Target, a protein tyrosine phosphatase from Bacteroidota: MKKILVLCTGNACRSQMAEAYLRFFTQGKAEVYSAGINPHAVHPLAISVMREDNIDISNAYSKSVAEFSGENFDYLITVCAHAEEKKPADISAELFYHYDIPDPEEAVEMKVEEPFSVFSNTRELIKREMLRFIGKHVELTITSEASEM

Starting minibinder: MTLKEVSNKFLRYLGTDEGKEIVAIIKMIIKDVKDFEEFKEDVKMLIKNFSEELEEFLEDFYEAYKKSKQ

The two are predicted to dock like this:
């Protein structure tokens, strides 16, 4: 079973969304975790936009990447430049991937766009990128053929 | 056919566990695709041994989904 860690700065938005989509698209066939360099509370709008896509992350909590010290992963995914720069040396992964996803909290501070729309756009981007990640890099055992034997 | 009817037809074909996983993935993907070709390509990324039967199911499911949104 593949083991995946998604890392961002706060573990409040982007990595929580990514974890949830990776867990959904792998259908329980991968172990998926997320963490932050400097964790802070899961953003209410992240919970709201995920609920709109019928994924409940209301019980998710933000956690420090230090909680995974000394663990080995098959994949480490960073979703912001800060996390890519600061990822800890004592977390091992077979393969490393980076996706530079715009920070929805910072984008909301720009004031031009409605906050829910900003978070919804971030969710859609993360959903697409995590689907593509699995298709390109994760071998799943989901098949379309009936097996009676 | 409704989305439910199409889904149930497919579940009877594939069996309960594999069919449920495929239907769940398909329901999640279809929400954000612009057309059938994008829908098919996204599903093909996740499902091994993409068959003619699965493609026919995707066509039926896409048509039912589009009707449900009209």
């Amino acid at each position: 079973m593949k083991k995946i860690l998604v890392l961002c700065t706060g573990n409040a938005c982007r990595s929580q969304m990514a974890e949830a989509y990776l867990r959904f698209f792998t259908q329980g066939k991968a172990e998926v975790y997320s963490a932050g360099i400097n964790p802070h509370a899961v953003h209410p709008l992240a919970i709201s936009v995920m609920r709109e896509d019928n994924i409940d992350i209301s019980n998710a909590y933000s956690k420090s990447v230090a909680e995974f010290s000394g663990e080995n992963f098959d994949y480490l995914i960073t979703v912001c430049a800060h996390a890519e720069e600061k990822k800890p040396a004592d977390i091992s992964a077979e393969l490393f991937y980076h996706y530079d996803i715009p920070d929805p909290e910072e984008a909301v501070e720009m004031k031009v766009e409605e906050p829910f729309s900003v978070f919804s756009n971030t969710r859609e981007l993360i959903k697409r990128e995590m689907l593509r990640f699995i298709g390109k890099h994760v071998e799943l055992t989901i098949t379309s053929e009936a097996s009676e034997m | 056919m409704t989305l439910k009817e199409v889904s149930n037809k497919f579940l009877r074909y594939l069996g309960t566990d594999e069919g449920k996983e495929i239907v769940a993935i398909i329901k999640m993907i279809i929400k954000d695709v612009k057309d059938f070709e994008e829908f098919k390509e996204d599903v093909k990324m996740l499902i091994k041994n993409f068959s003619e039967e699965l493609e026919e199911f995707l066509e039926d499911f896409y048509e039912a989904y589009k009707k449900s949104k009209q």

All structures here are computed models of the target–binder complex, and every binding outcome is a prediction drawn from them rather than a measurement.

## Mutant 1: E18Q

What happens when E18Q removes a negative charge from the binder's helix 2?

Result: Predicted affinity is essentially unchanged. Glu18 only grazes target Thr143, and the similarly sized glutamine rests against it more fully. Neither the charge nor this contact seems to matter much, and the starting design remains the running best.

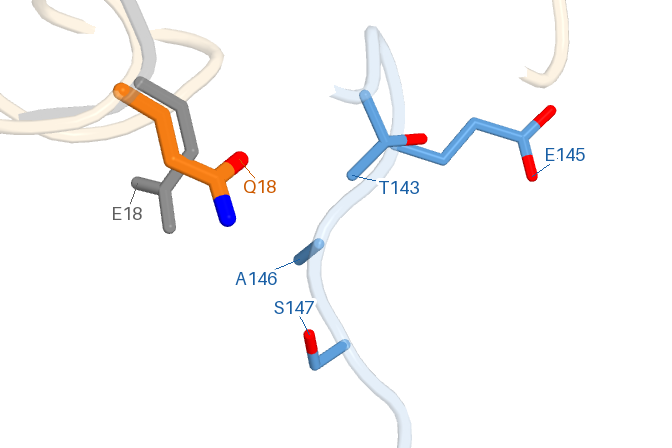
E18Q near target Thr143 and Glu145, with the old side chain in gray, the new one in orange and target residues in blue. These views use one predicted model apiece and draw its polar contacts as dashes; only those that persist from model to model count as bonds in the text.

## Mutant 2: I22R

How does the binder respond to I22R, a long, charged side chain in helix 2?

Result: The substitution is predicted to be harmless, though no improvement, and is not kept. Ile22 lies against target Ser144, whereas arginine hydrogen-bonds to the backbone of target Ile142. Binder Lys48 and Asn49 lose their backbone hydrogen bonds to the same target loop, so gains and losses may cancel.

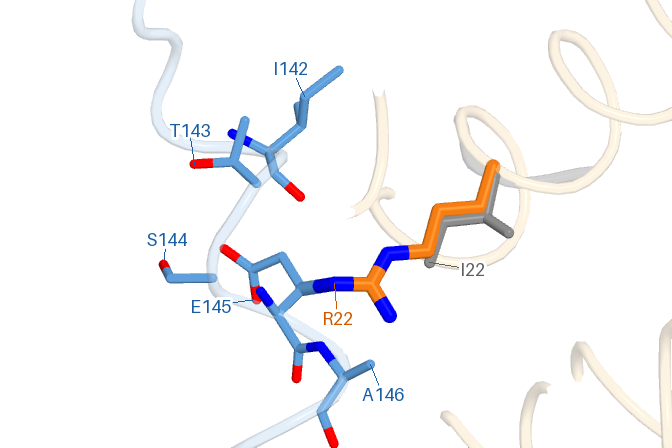
I22R beside the target stretch from Ile142 to Ala146.

## Mutant 3: I47T

What does I47T do in the loop after the binder's helix 3?

Result: This mutant is expected to be a weaker binder and is dropped. Threonine still touches target Ile142, but binder Ile22 loses contact with target Ser144. A small, polar side chain is probably a poorer partner than isoleucine for the hydrophobic Ile142.

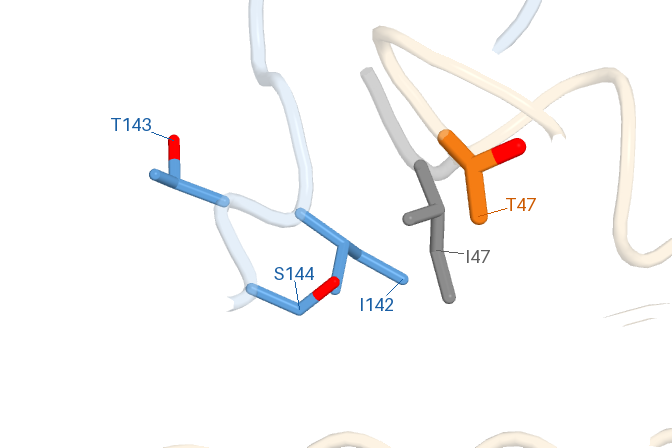
I47T with target Ile142, Thr143 and Ser144.

## Mutant 4: N49F

How does N49F, an aromatic ring in the same binder loop, affect the complex?

Result: Predicted affinity decreases sharply, and the mutant is discarded. Asn49 sits against target Glu145, and its backbone hydrogen-bonds to target Ser144. With phenylalanine, the model finds no reliable binding arrangement, leaving no new contacts to examine. A bulky, nonpolar ring may suit these polar surroundings poorly.

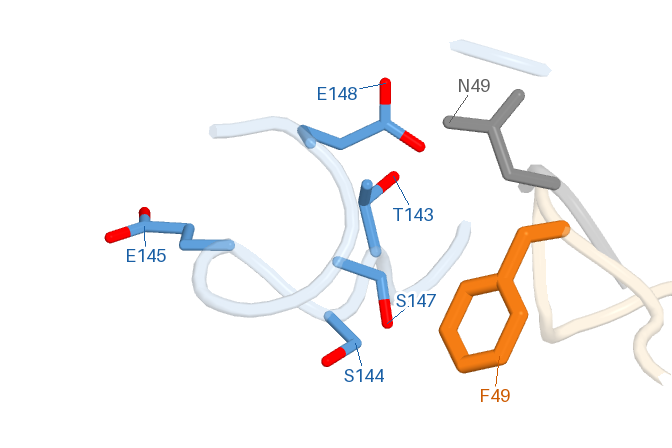
N49F near target Ser144, Glu145 and Ser147.

## Mutant 5: D32S

What follows from D32S, which puts a small, neutral residue in helix 2?

Result: D32S is predicted to stabilize the complex, and this mutant becomes the running best. Asp32 forms a salt bridge with target Lys127, but also lies close to the negative charges of target Asp53 and Glu124. Serine stays against Lys127 and hydrogen-bonds to both it and Glu124. Its hydroxyl can donate and accept hydrogen bonds, which suits a patch of mixed charge. Relief from repulsion probably outweighs the lost salt bridge.

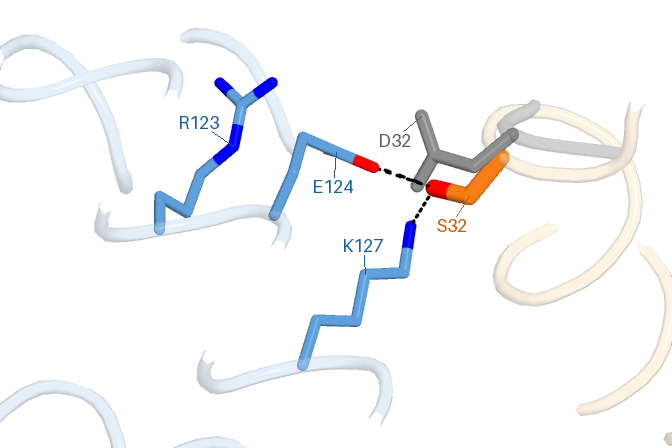
D32S with target Arg123, Glu124 and Lys127.

## Mutant 6: A24Y

With Ser32 in place, what is the effect of A24Y in helix 2?

Result: The substitution is predicted to be harmful and is not kept. Binder Ala24 just brushes target Phe24, while tyrosine presses against both Phe24 and Gln27. Binder Met28 also gains contact with target Asp53. These added contacts do not explain the decline, but they show that touching more of the target need not help.

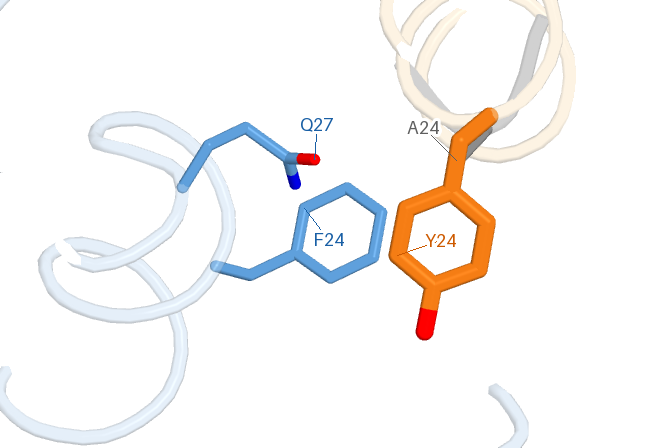
A24Y with target Phe24 and Gln27.

## Mutant 7: M45Y

What comes of M45Y, which exchanges a flexible side chain for a ring in helix 3?

Result: Predicted affinity holds about level, so the running best stands. Met45 lies against target Leu131 and Arg132. Tyrosine keeps Arg132, gives up Leu131 and reaches Gly135 and Lys136. The position appears able to use different parts of this target surface about equally well.

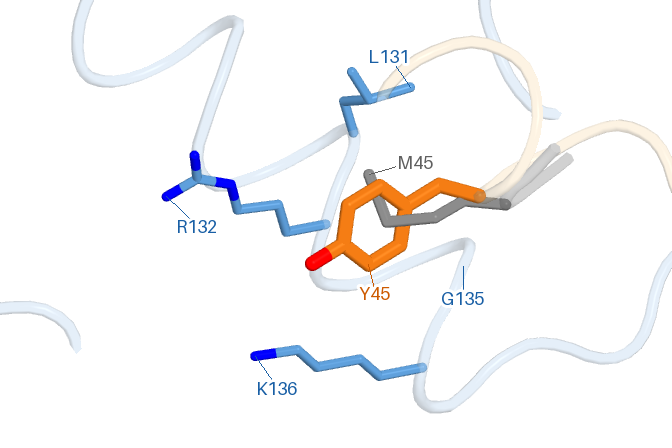
M45Y with target Leu131, Arg132, Gly135 and Lys136.

## Mutant 8: E18W

How does the binder fare with E18W, a much larger residue in helix 2?

Result: The mutant is inferior by the score and is set aside. Where glutamate only skims target Thr143, tryptophan spreads across target Gln27, Lys29, Leu140 and Ile142. Meanwhile, binder Met45 loses target Leu131, binder Leu46 loses target Phe25, and binder Lys48 loses its backbone bond with Ile142. Since glutamine is tolerated here, the likely problem is bulk that disturbs established contacts.

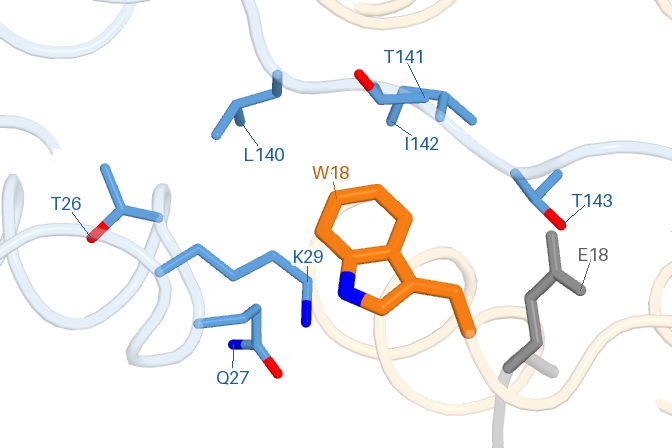
E18W among target Gln27, Lys29, Leu140 and Ile142.

## Mutant 9: F50L

What does F50L change in the loop leading to the binder's helix 4?

Result: The mutant is expected to bind about as well as the running best, which stays. Phenylalanine and leucine each make only glancing contact with target Ser144, so the ring seems dispensable. Binder Lys48 loses its backbone bond with target Ile142, at no evident cost.

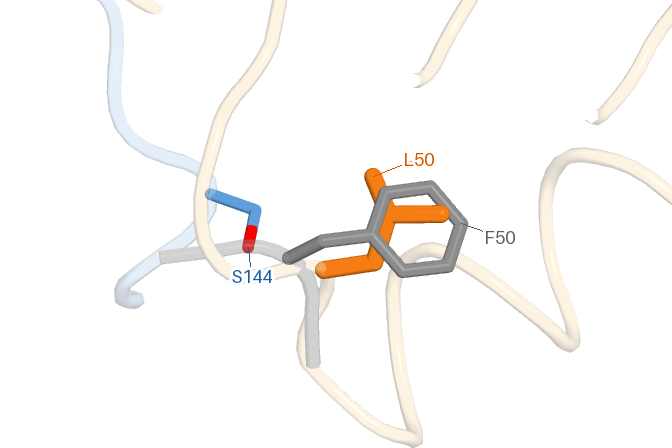
F50L near target Ser144.

## Mutant 10: L54A

What happens when L54A shortens a side chain in helix 4?

Result: Predicted affinity increases, and the mutant carrying D32S and L54A becomes the running best. Leu54 rests against target Ser144, which alanine hardly reaches. Binder Phe50 now settles against Ser144, the backbone of binder Ser32 hydrogen-bonds to target Arg128, and binder Met45 trades target Leu131 for Gly135. The smaller residue may let its neighbors seat better, so the benefit is probably indirect.

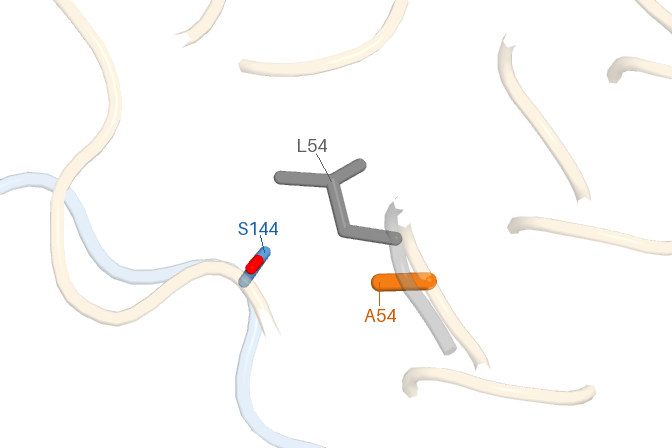
L54A near target Ser144.

## Mutant 11: E18Q

How does E18Q in helix 2 behave alongside Ser32 and Ala54?

Result: Predicted affinity again shows no real change, and the substitution is left out. Glu18 has no consistent target contact in this background, while glutamine hydrogen-bonds to the backbone of target Thr141 and Thr143. Binder Ser32 loses its bond to target Arg128. Hydrogen bonds at an exposed site may gain little because they replace bonds to water.

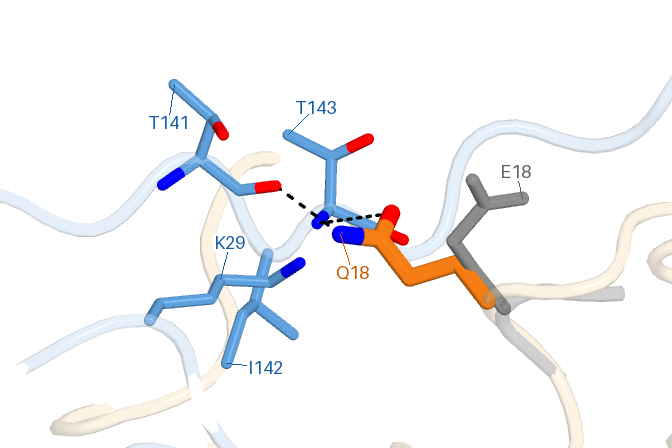
E18Q with target Lys29, Thr141, Ile142 and Thr143.

## Mutant 12: E21W

What is the effect of E21W, an acid-to-aromatic substitution in helix 2?

Result: E21W is predicted to destabilize the complex and is rejected. Binder Glu21 lies against target Gln27 and forms a salt bridge with target Lys29. Tryptophan hydrogen-bonds to the backbone of target Phe25 and touches Thr26, Gln27, Lys29, Leu140 and Ile142, but cannot supply the charge. The binder shifts, and its Tyr13, Leu14 and Ile25 lose contacts. The added surface apparently fails to repay these losses.

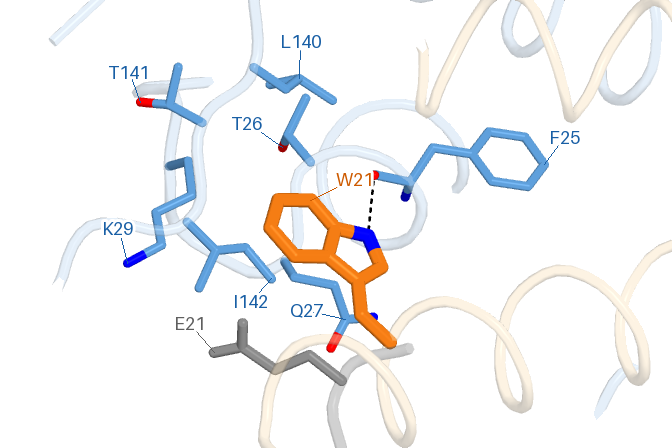
E21W among target Phe25, Gln27, Lys29, Leu140 and Ile142.

## Mutant 13: G15Y

What does G15Y do in the loop between the binder's helices 1 and 2?

Result: This mutant is expected to be a much weaker binder and goes no further. The backbone of Gly15 hydrogen-bonds to target Ser147, whereas tyrosine makes no lasting target contact. Binder Tyr13, Leu14 and Glu21 also lose contacts with target Ala146, Ser144 and Gln27, respectively. Glycine allows tight spacing and unusual backbone angles, either of which this loop may need.

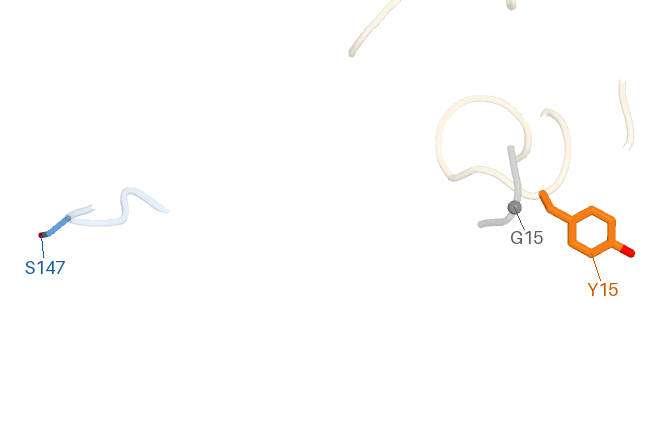
G15Y near target Ser147.

## Mutant 14: L46V

How does the complex respond to L46V, a shorter hydrophobic residue in helix 3?

Result: Predicted affinity falls steeply, so Leu46 stays. Leucine nestles among target Phe25, Leu131 and Ile134, while valine reaches only Leu131. Binder Ser32 also loses its bond to target Arg128. This hydrophobic patch seems to need leucine's reach, and valine's lower helix propensity may add to the cost.

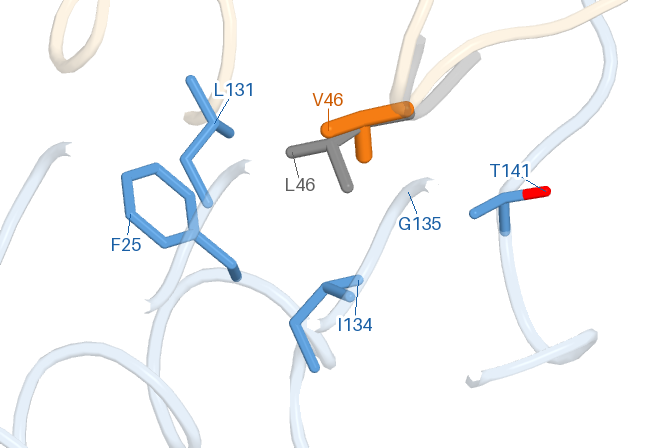
L46V with target Phe25, Leu131 and Ile134.

## Mutant 15: E21L

What follows from E21L, a medium-sized nonpolar residue in helix 2?

Result: The substitution is predicted to be very harmful and is discarded. Leucine keeps glutamate's contact with target Gln27 but loses the salt bridge to target Lys29. The binder moves, with Tyr13, Leu14 and Ile25 again losing contacts. Both leucine and tryptophan remove the charge and displace the binder, suggesting that the salt bridge helps position it. Tryptophan's extra contacts may have softened its loss.

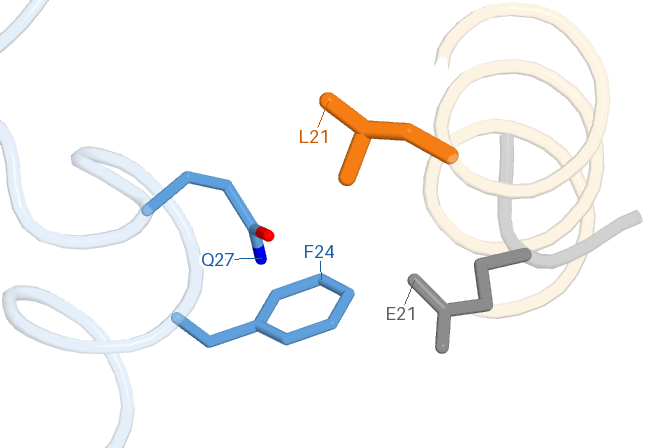
E21L near target Phe24 and Gln27, with the old binder laid onto the new pose.

## Mutant 16: M28F

How does M28F, a rigid ring in the middle of helix 2, affect binding?

Result: The mutant is far inferior by the score and is dropped. Met28 fits among target Phe24, Phe25, Ile55 and Lys127, and its backbone hydrogen-bonds to Lys127. Phenylalanine touches all of these plus target Tyr21 and Asp53, but loses that bond. Binder Lys31 also loses its hydrogen bond to Asp53, and Ser32 its bonds to target Glu124 and Arg128. The ring probably pries apart the polar contacts around a pocket that flexible methionine can follow.

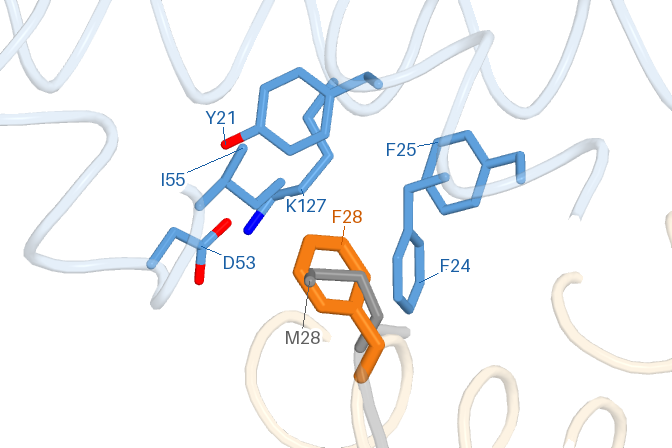
M28F among target Tyr21, Phe24, Phe25, Asp53, Ile55 and Lys127.

## Mutant 17: I47V

What happens when I47V trims a side chain in the loop after helix 3?

Result: I47V is predicted to be harmless, and the running best is unchanged. Like isoleucine in this background, valine lies along target Ile142, Thr143 and Ser144. Valine and threonine are similar in shape, so the earlier decline with threonine may reflect polarity more than size, although the backgrounds differ.

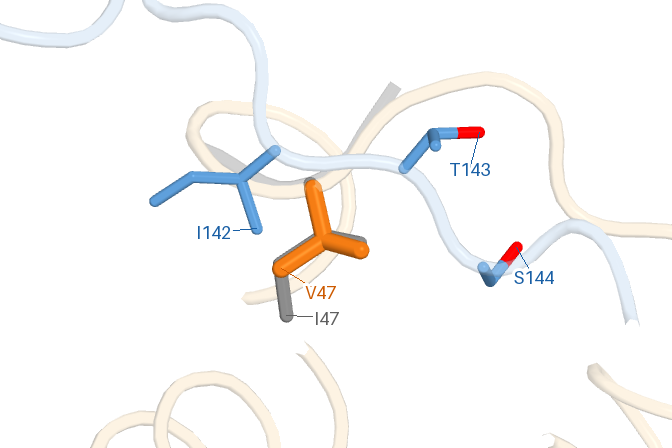
I47V with target Ile142, Thr143 and Ser144.

## Mutant 18: M28W

What comes of M28W, which places the largest aromatic residue in helix 2?

Result: The substitution is predicted to destabilize the complex severely, and Met28 stays. Methionine occupies the pocket lined by target Phe24, Phe25, Ile55 and Lys127, but with tryptophan no trustworthy complex emerges. Together with the phenylalanine result, this suggests too little room for a rigid ring.

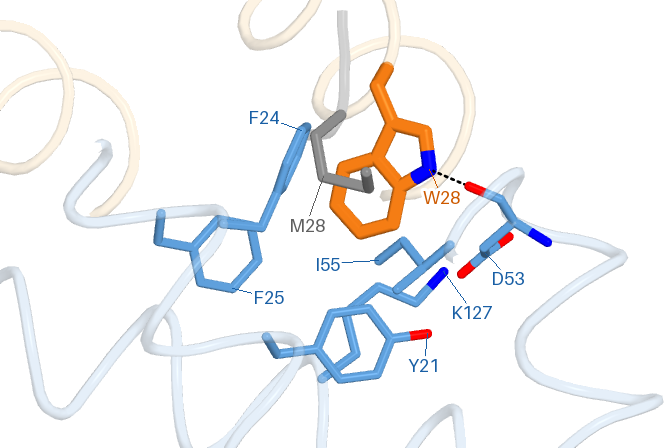
M28W with target Tyr21, Phe24, Phe25, Asp53, Ile55 and Lys127.

## Mutant 19: K48N

What does K48N do by removing a positive charge from the loop after helix 3?

Result: Predicted affinity stays much the same, and the substitution is not adopted. Lys48 hydrogen-bonds to target Ile142, Thr143 and Ser144 through its backbone. Asparagine keeps the backbone pairing with Ile142 and Ser144, loses the Thr143 bond and adds one to the backbone of target Leu140. The main chain appears to matter more here than the charge.

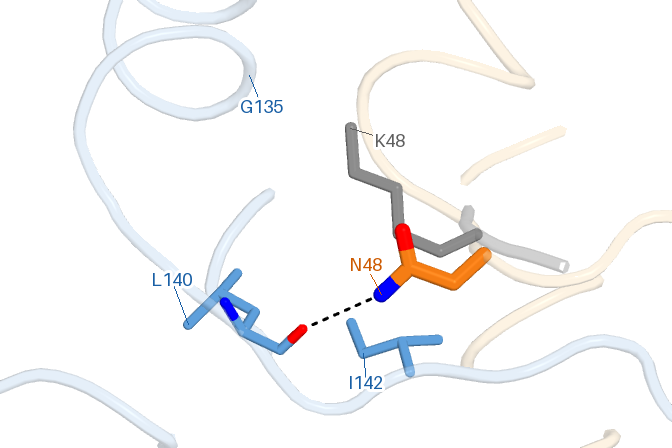
K48N with target Gly135, Leu140 and Ile142.

## What this target wants from a binder

The best design overall carries D32S and L54A. It is expected to be a much stronger binder than the starting design, and its interface is modeled with confidence.

Final sequence: MTLKEVSNKFLRYLGTDEGKEIVAIIKMIIKSVKDFEEFKEDVKMLIKNFSEEAEEFLEDFYEAYKKSKQ

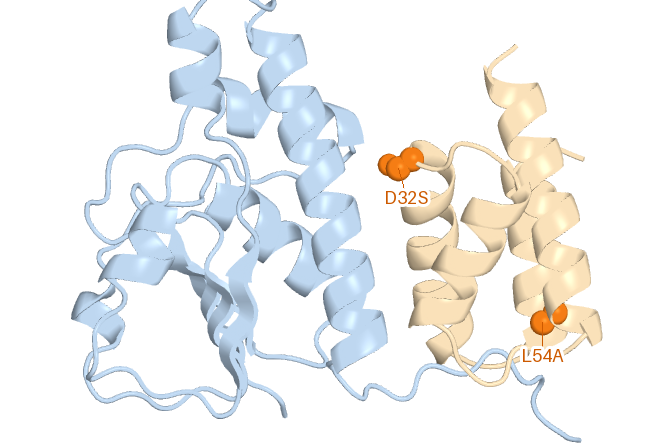
The final complex, with the target in pale blue, the binder in pale orange and side chains that differ from the start as orange spheres.

The predictions favor closely fitted hydrophobic anchors: flexible Met28 in the pocket by target Phe24, Phe25 and Ile55, and Leu46 reaching target Phe25, Leu131 and Ile134. Around them, they favor charges matched to their surroundings, with binder Glu21 facing target Lys29 and neutral Ser32 between target Glu124 and Lys127. The modeled salt bridges from binder Lys31 to target Asp53, and from binder Glu38 and Asp42 to target Arg128, fit this pattern but were not tested by substitution.

Along the target loop from Ile142 to Ser147, the binder relies largely on backbone hydrogen bonds from residues 14, 15, 48 and 49. Here the predictions favor glycine at binder position 15, isoleucine or valine at 47, asparagine at 49 and a small residue at 54. Binder positions 22, 45, 48 and 50 each tolerate the alternative tried, and 18 accepts glutamine.

The predictions disfavor aromatic bulk at binder positions 15, 18, 21, 24, 28 and 49, even where it adds contacts. They also argue against removing the acid at 21, restoring the acid at 32, shortening Leu46 or making position 47 polar.